The target is an HPt domain-containing protein from Thioalkalivibrio sulfidiphilus.

Target sequence: MSQGDEPLVSELAAEDELFHPAIECFIQGLPQIRESLRRAMDSRAWHEVAELIHRLKGAGGGVGYPQVTELAQHIEALLRAGHHDRAHDLLTQMDRLLDRILAGAHLSLSSARTG

Starting nanobody sequence, numbered sequentially along the chain: DVQLVESGGGLVNPGGSLRLSCAASGRTFSNRAMGWFRQAPGKEREFVVAIIYDDIIIDAVSLEGRFTISRDNAKNTVYLQINSLRPEDTAVYYCASGRQRPGLIAEDPEQYDYWGQGTLVTVSS

The two are predicted to dock like this:
């Protein structure tokens, strides 16, 4: 049974511990990115939203969160087309996704954690 | 063995609603991107909506939110709710299943390797 609101673990975390520093760096930056996105959305600063989303698109897949890259790609397309209400719906999904990544951080970085 | 089976198509009046079902199996449902496409006579296959990574919903902008996807994980089934039906919605609707991997483009039919045989929706004109 799928659990759509469970903590989200990096797909690279189990593959190779060499990815852990990059995963950790990404995760440590997420609270600031979430705050910046919320502020930009509230002020309707769509160019700033697009810049933040572009950064997430570039980083997410490289640290084992293809969900971030895939969703960011669609948000960018909507922003380019001026569909701001539709982009807002996907941005809400992005914030929830980032929250799930934060909730799963200890599991993503737990290669040395066995108990 | 049939991997994806659509049902629920039929003749409907303009302005009506219709719900399509797609019964999948564990092989075509678990950890898979699930999507709906349609093909009207003489037209290319068109993306409608997908659900990826269990709960991320990507829909076609041109369809203005009239199409909603949901999934029932206990039954390995996805649904397509079609509202405010119009004659141009007349098409064969296909359920599709694809692998989830980096760079997935939910709108691209080549991302999907399992397809149902389709169910016909006809909206009277």
């Amino acid at each position: 049974m799928s659990q759509g609101d469970e903590p989200l673990v990096s797909e690279l975390a189990a593959e190779d511990e060499l990815f852990h520093p990059a995963i950790e760096c990404f995760i440590q930056g997420l609270p600031q990115i979430r705050e910046s996105l919320r502020r930009a959305m509230d002020s309707r600063a769509w160019h700033e939203v697009a810049e933040l989303i572009h950064r997430l698109k570039g980083a997410g897949g490289g640290v084992g969160y293809p969900q971030v890259t895939e969703l960011a790609q669609h948000i960018e397309a909507l922003l380019r087309a001026g569909h701001h209400d539709r982009a807002h719906d996907l941005l809400t999904q992005m914030d929830r996704l980032l929250d799930r990544i934060l909730a799963g951080a200890h599991l993503s970085l737990s290669s040395a954690r066995t108990g | 063995d049939v991997q994806l089976v659509e049902s629920g198509g039929g003749l409907v009046n303009p302005g009506g609603s219709l719900r399509l079902s797609c019964a999948a199996s564990g092989r075509t449902f678990s950890n898979r991107a699930m999507g709906w496409f349609r093909q009207a006579p003489g037209k290319e296959r068109e993306f409608v909506v997908a659900i990826i990574y269990d709960d991320i919903i990507i829909d076609a902008v041109s369809l203005e939110g009239r199409f909603t996807i949901s999934r029932d994980n206990a039954k390995n089934t996805v649904y397509l709710q079609i509202n405010s039906l119009r004659p141009e919605d007349t098409a064969v609707y296909y359920c599709a299943s694809g692998r989830q991997r980096p760079g997935l483009i939910a709108e691209d039919p080549e991302q999907y390797d399992y397809w149902g045989q389709g169910t016909l929706v006809t909206v009277s004109s």

All structures and changes in binding described here come from computation, not measurement.

## Design 1: D54Q, I56H, I57H

The variant with D54Q, I56H and I57H is predicted to bind less tightly than the starting nanobody. In the original CDR2 loop, Ile56 rests against target Gln67 and Leu71, Ile57 makes a backbone hydrogen bond to target Gln93, and Asp54 has no lasting contact. The variant cannot be placed reliably, and no single replacement can be blamed.

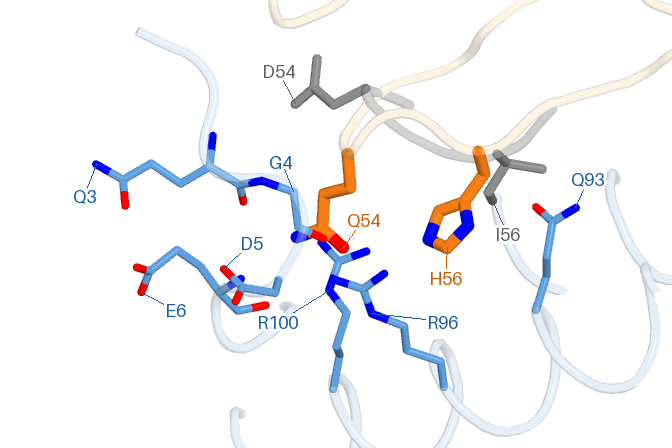
I56H and D54Q, laid onto the earlier pose near target Gln3, Gln93 and Arg100, with old side chains gray, new ones orange and target residues blue. Here and below, any dashes link polar atoms that lie close in one sampled model; a bond that most other predictions lack is treated as absent in the text.

## Design 2: G103R

G103R versus the starting nanobody: the predicted advantage goes to the start. Gly103, in CDR3, makes a backbone hydrogen bond to target Glu70. Arginine could in principle pair with that acid, yet no dependable complex emerges, perhaps because the loop needs glycine's small size or flexibility.

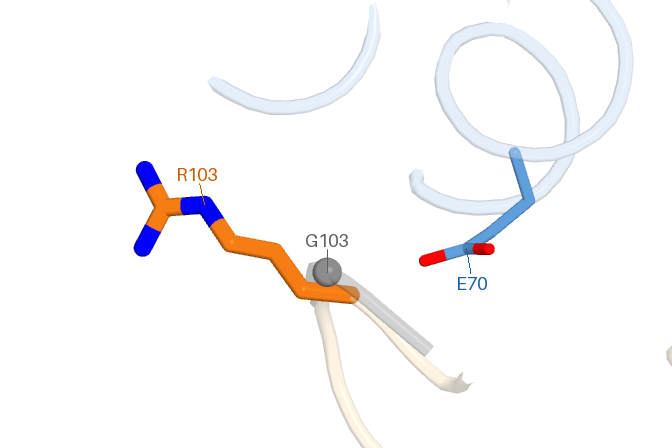
G103R beside target Glu70.

## Design 3: Y53W

Following Y53W, predicted affinity is roughly maintained, so the start remains the best design so far. Both aromatic rings lie against target Pro66, Gln67 and Glu70. Tryptophan adds a hydrogen bond to that glutamate, without evident benefit.

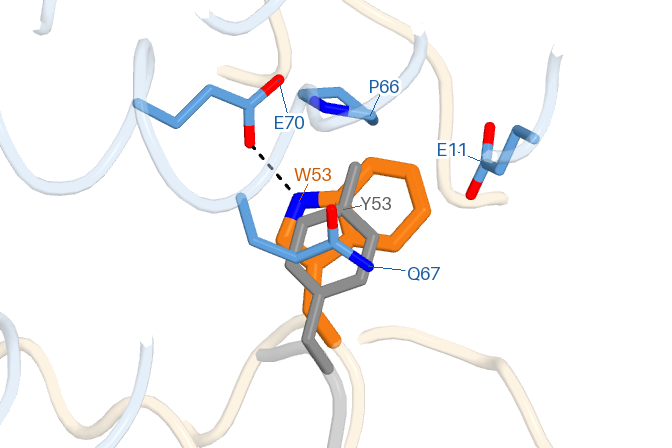
Y53W with target Glu11, Pro66, Gln67 and Glu70.

## Design 4: D54Y

Relative to the start, D54Y is predicted to disfavor complex formation. The binder's Asp54 has no consistent target partner, and the tyrosine variant has no trustworthy placement, so contacts do not explain the loss.

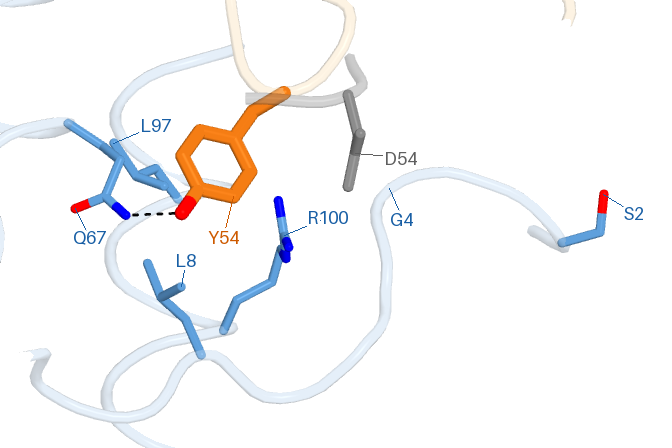
D54Y near target Gly4, Gln67, Leu97 and Arg100.

## Design 5: Y53N, I56T, I105S

The variant combining Y53N, I56T and I105S is expected to bind less tightly than the start. It gives up the ring lying on target Pro66 and the isoleucine against target Leu71, while the binder's Ile105 has no regular contact to lose. Its binding mode is uncertain; reduced nonpolar surface is a plausible cause.

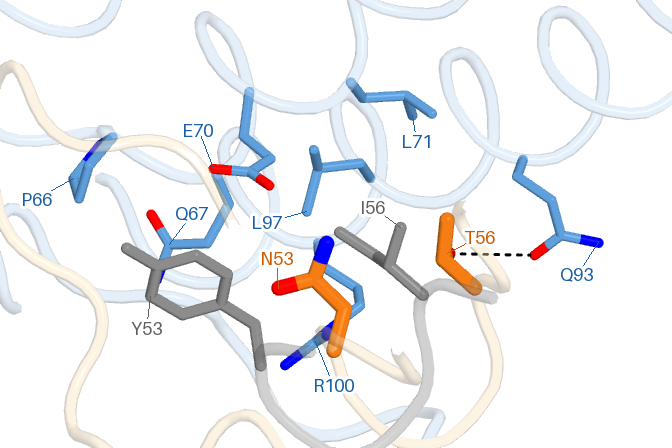
Y53N and I56T near target Pro66, Gln67, Glu70 and Leu71.

## Design 6: D54Q, I56Y

D54Q with I56Y versus the start: computed binding favors the start, and the variant finds no convincing fit. Tyrosine may be too bulky where Ile56 meets target Gln67 and Leu71, but D54Q could also be responsible.

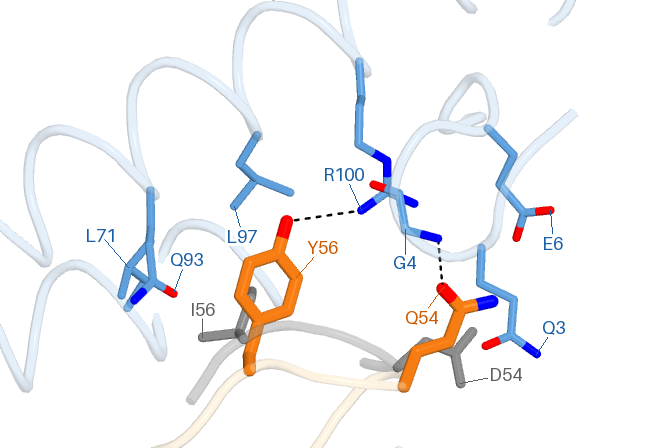
I56Y and D54Q near target Leu71, Gln93, Leu97 and Arg100.

## Design 7: D54G, G103L, L104V

After D54G, G103L and L104V, predicted affinity falls below that of the start. The binder's Gly103 and Leu104 originally form backbone hydrogen bonds to target Glu70. New side chains might distort this stretch of CDR3, though an unresolved complex and the accompanying D54G leave the cause open.

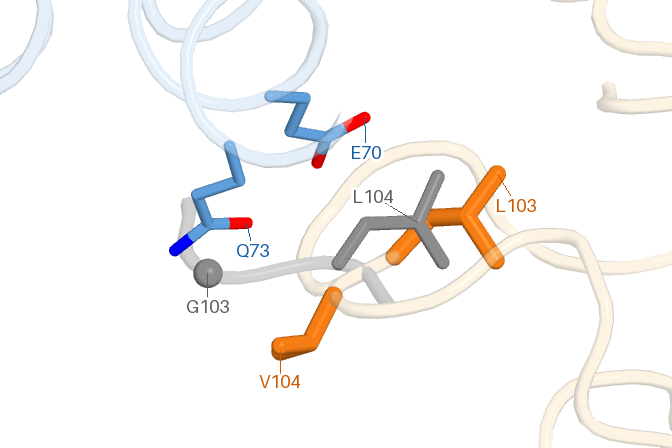
L104V and G103L with target Glu70 and Gln73.

## Design 8: D55S

Relative to the start, D55S is predicted to favor complex formation, giving a new best design so far. Asp55 touches target Gly4 and forms a salt bridge with target Arg100; serine hydrogen-bonds to the same arginine. Target Asp5 lies nearby, so a small neutral group may keep the polar link while avoiding repulsion.

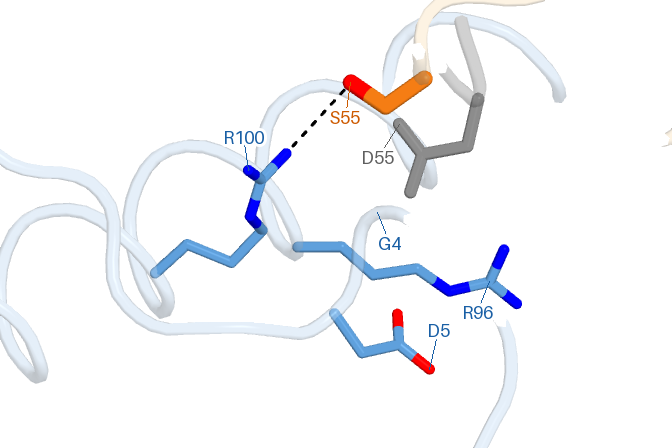
D55S among target Gly4, Asp5, Arg96 and Arg100.

## Design 9: S55W, P102Y

The variant with S55W and P102Y is expected to bind far less tightly than design 8. Tryptophan removes the hydroxyl that bonds to target Arg100, and tyrosine replaces a CDR3 proline that only grazes target Glu70. Either large ring might crowd the interface, but the modelled complex is too uncertain to tell.

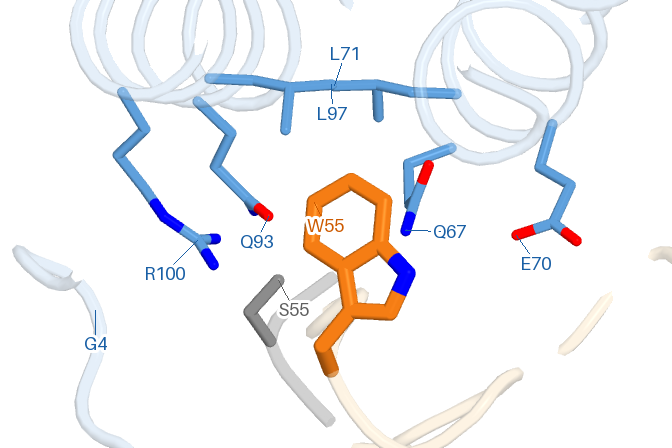
S55W near target Gly4, Leu97 and Arg100.

## Design 10: I58V

I58V versus design 8: a large predicted advantage to design 8. The binder's Ile58 nestles against target His74 and Leu90. Valine is just one carbon smaller, yet the variant has no reliable placement, suggesting that this patch needs isoleucine's full reach.

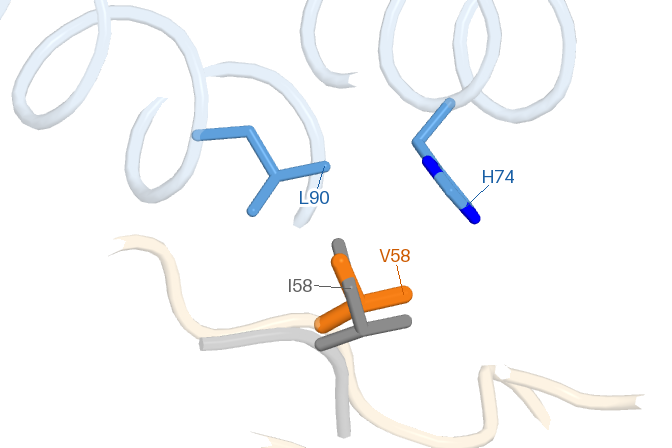
I58V with target His74 and Leu90.

## Design 11: Y53W, G98R

Following Y53W and G98R, predicted affinity increases greatly over design 8, and both are carried forward. Gly98 has no lasting contact, whereas Arg98 forms a salt bridge with target Glu70. Trp53 keeps the ring contacts and hydrogen-bonds to the same glutamate, and binder Pro102 now settles against target Pro66. Since Y53W alone makes little difference in design 3, the arginine probably drives the gain, possibly in concert with tryptophan.

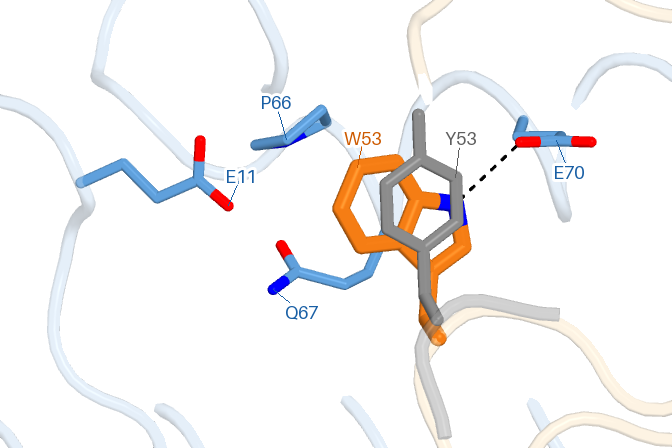
Y53W beside target Pro66, Gln67 and Glu70.

## Design 12: I56V

Relative to design 11, I56V is computed to disfavor complex formation strongly. Here the binder's Ile56 spans target Leu71 and Leu97, while valine reaches only Leu71. The shorter side chain probably leaves this hydrophobic site underfilled.

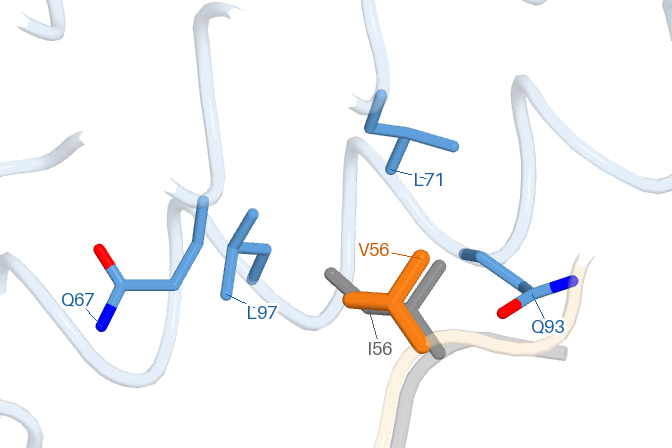
I56V with target Gln67, Leu71, Gln93 and Leu97.

## Design 13: P102L

The P102L variant is predicted to bind about as well as design 11, which stays the best design so far. Proline contacts target Pro66, and leucine extends to target Gly61 and Thr69 as well. The broader contact may be offset by the loss of proline's rigidity.

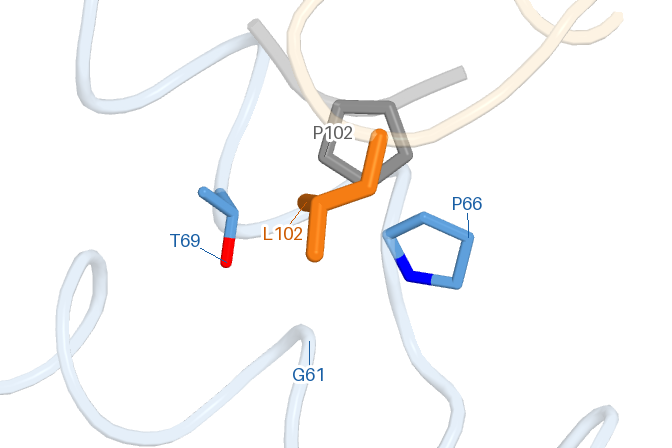
P102L with target Gly61, Pro66 and Thr69.

## Design 14: W53L, S55D, I57K

W53L, S55D and I57K versus design 11: predicted binding heavily favors design 11. Leu53 retains target Gln67 but loses Pro66 and Glu70. Asp55 regains its salt bridge to target Arg100 but sits near the like charge of target Asp5, while Lys57 preserves the backbone bond to target Gln93. Among other shifts, binder Ile58 leaves target Leu90. Lost packing and repulsion may both contribute.

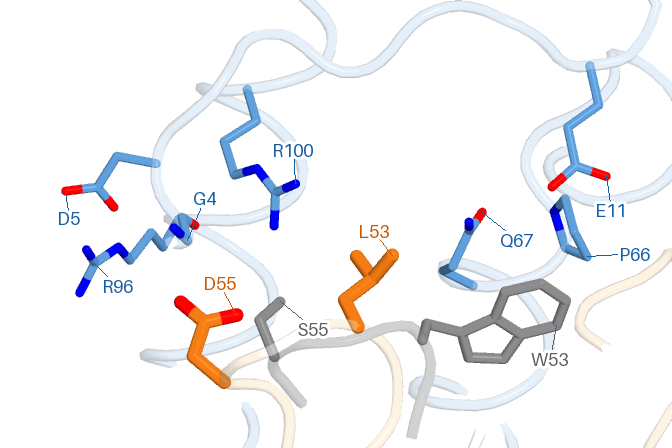
W53L and S55D near target Asp5, Pro66, Gln67 and Arg100.

## Design 15: S55V, D59S

With S55V and D59S, predicted affinity drops sharply from that of design 11. Val55 still touches target Gly4 but cannot hydrogen-bond to target Arg100, and Ser59 lacks aspartate's salt bridge to target Arg86. The polar links disappear together, so their separate costs are unknown.

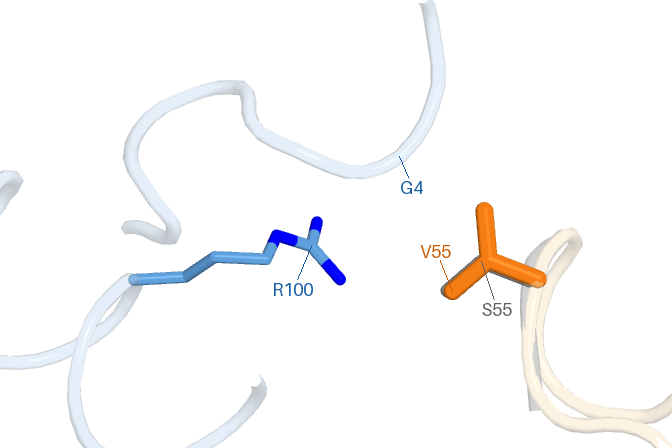
S55V with target Gly4 and Arg100.

## Design 16: D59P, P102L, I105V

Relative to design 11, the combination of D59P, P102L and I105V is predicted to favor complex formation, and all three are kept. Pro59 gives up the salt bridge to target Arg86 and only brushes target Leu90. However, binder Leu63 gains a backbone hydrogen bond to that arginine, and binder Val61 shifts its packing from there to target Leu78.

Leu102 again covers target Gly61, Pro66 and Thr69, while Val105, like isoleucine, makes only glancing contact. Because P102L alone is a tie, the gain seems to require at least one other replacement, perhaps proline reshaping the neighboring backbone.

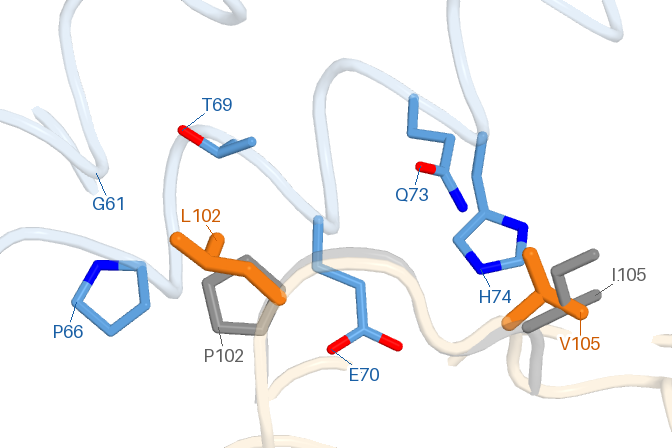
P102L and I105V near target Gly61, Pro66, Thr69, Gln73 and His74.

## Design 17: I56Y, A106L

The variant with I56Y and A106L is expected to bind far less tightly than design 16. Beforehand, Ile56 fits against target Leu71 and Leu97, and Ala106 makes a backbone hydrogen bond to target His74. Afterward there is no credible placement, possibly because one or both larger side chains lack room.

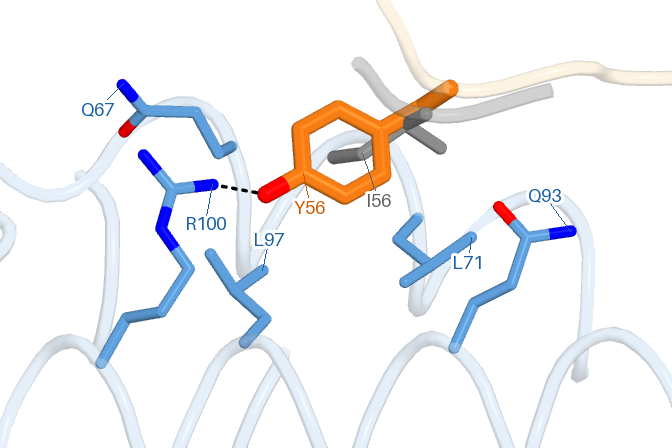
I56Y near target Leu71, Gln93 and Leu97.

## What the target wants

The best design overall is design 16, predicted to bind far better than the start. It carries Y53W, D55S, D59P, G98R, P102L and I105V.

Final sequence: DVQLVESGGGLVNPGGSLRLSCAASGRTFSNRAMGWFRQAPGKEREFVVAIIWDSIIIPAVSLEGRFTISRDNAKNTVYLQINSLRPEDTAVYYCASRRQRLGLVAEDPEQYDYWGQGTLVTVSS

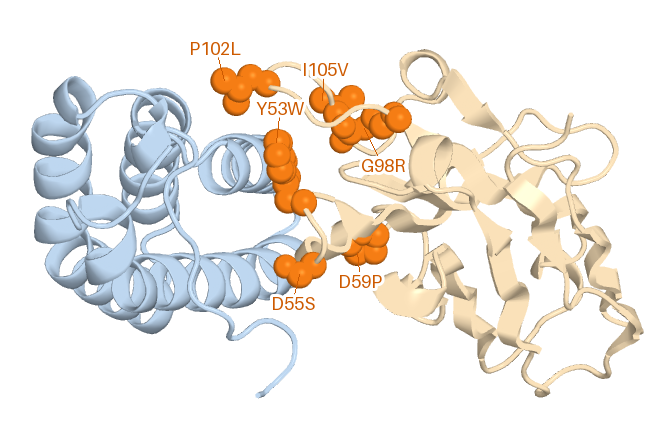
The final complex, with the target pale blue, the binder pale orange and side chains that differ from the start as orange spheres.

The predictions favor a closely fitted CDR2 against the target's helices. Binder position 53 suits an aromatic ring over target Pro66, Gln67 and Glu70, and position 55 a small, neutral hydrogen-bonding group facing target Arg100. Isoleucine is preferred at 56, against target Leu71 and Leu97, and at 58, against target His74 and Leu90.

In CDR3, they favor arginine at 98 to pair with target Glu70, and accept proline or leucine at 102. Backbone hydrogen bonds complete the modelled interface, linking binder 57 to target Gln93, 61 and 63 to Arg86, 104 to Gln73, and 106 to His74. The salt bridge from binder position 59 is dispensable in the final combination.

The predictions argue against shortening the binder's Ile56 or Ile58, placing an acid at 55, or putting large side chains in place of Asp54 or Gly103. Bulky rings at 55 and 56 also fare poorly, although they appear only alongside other replacements.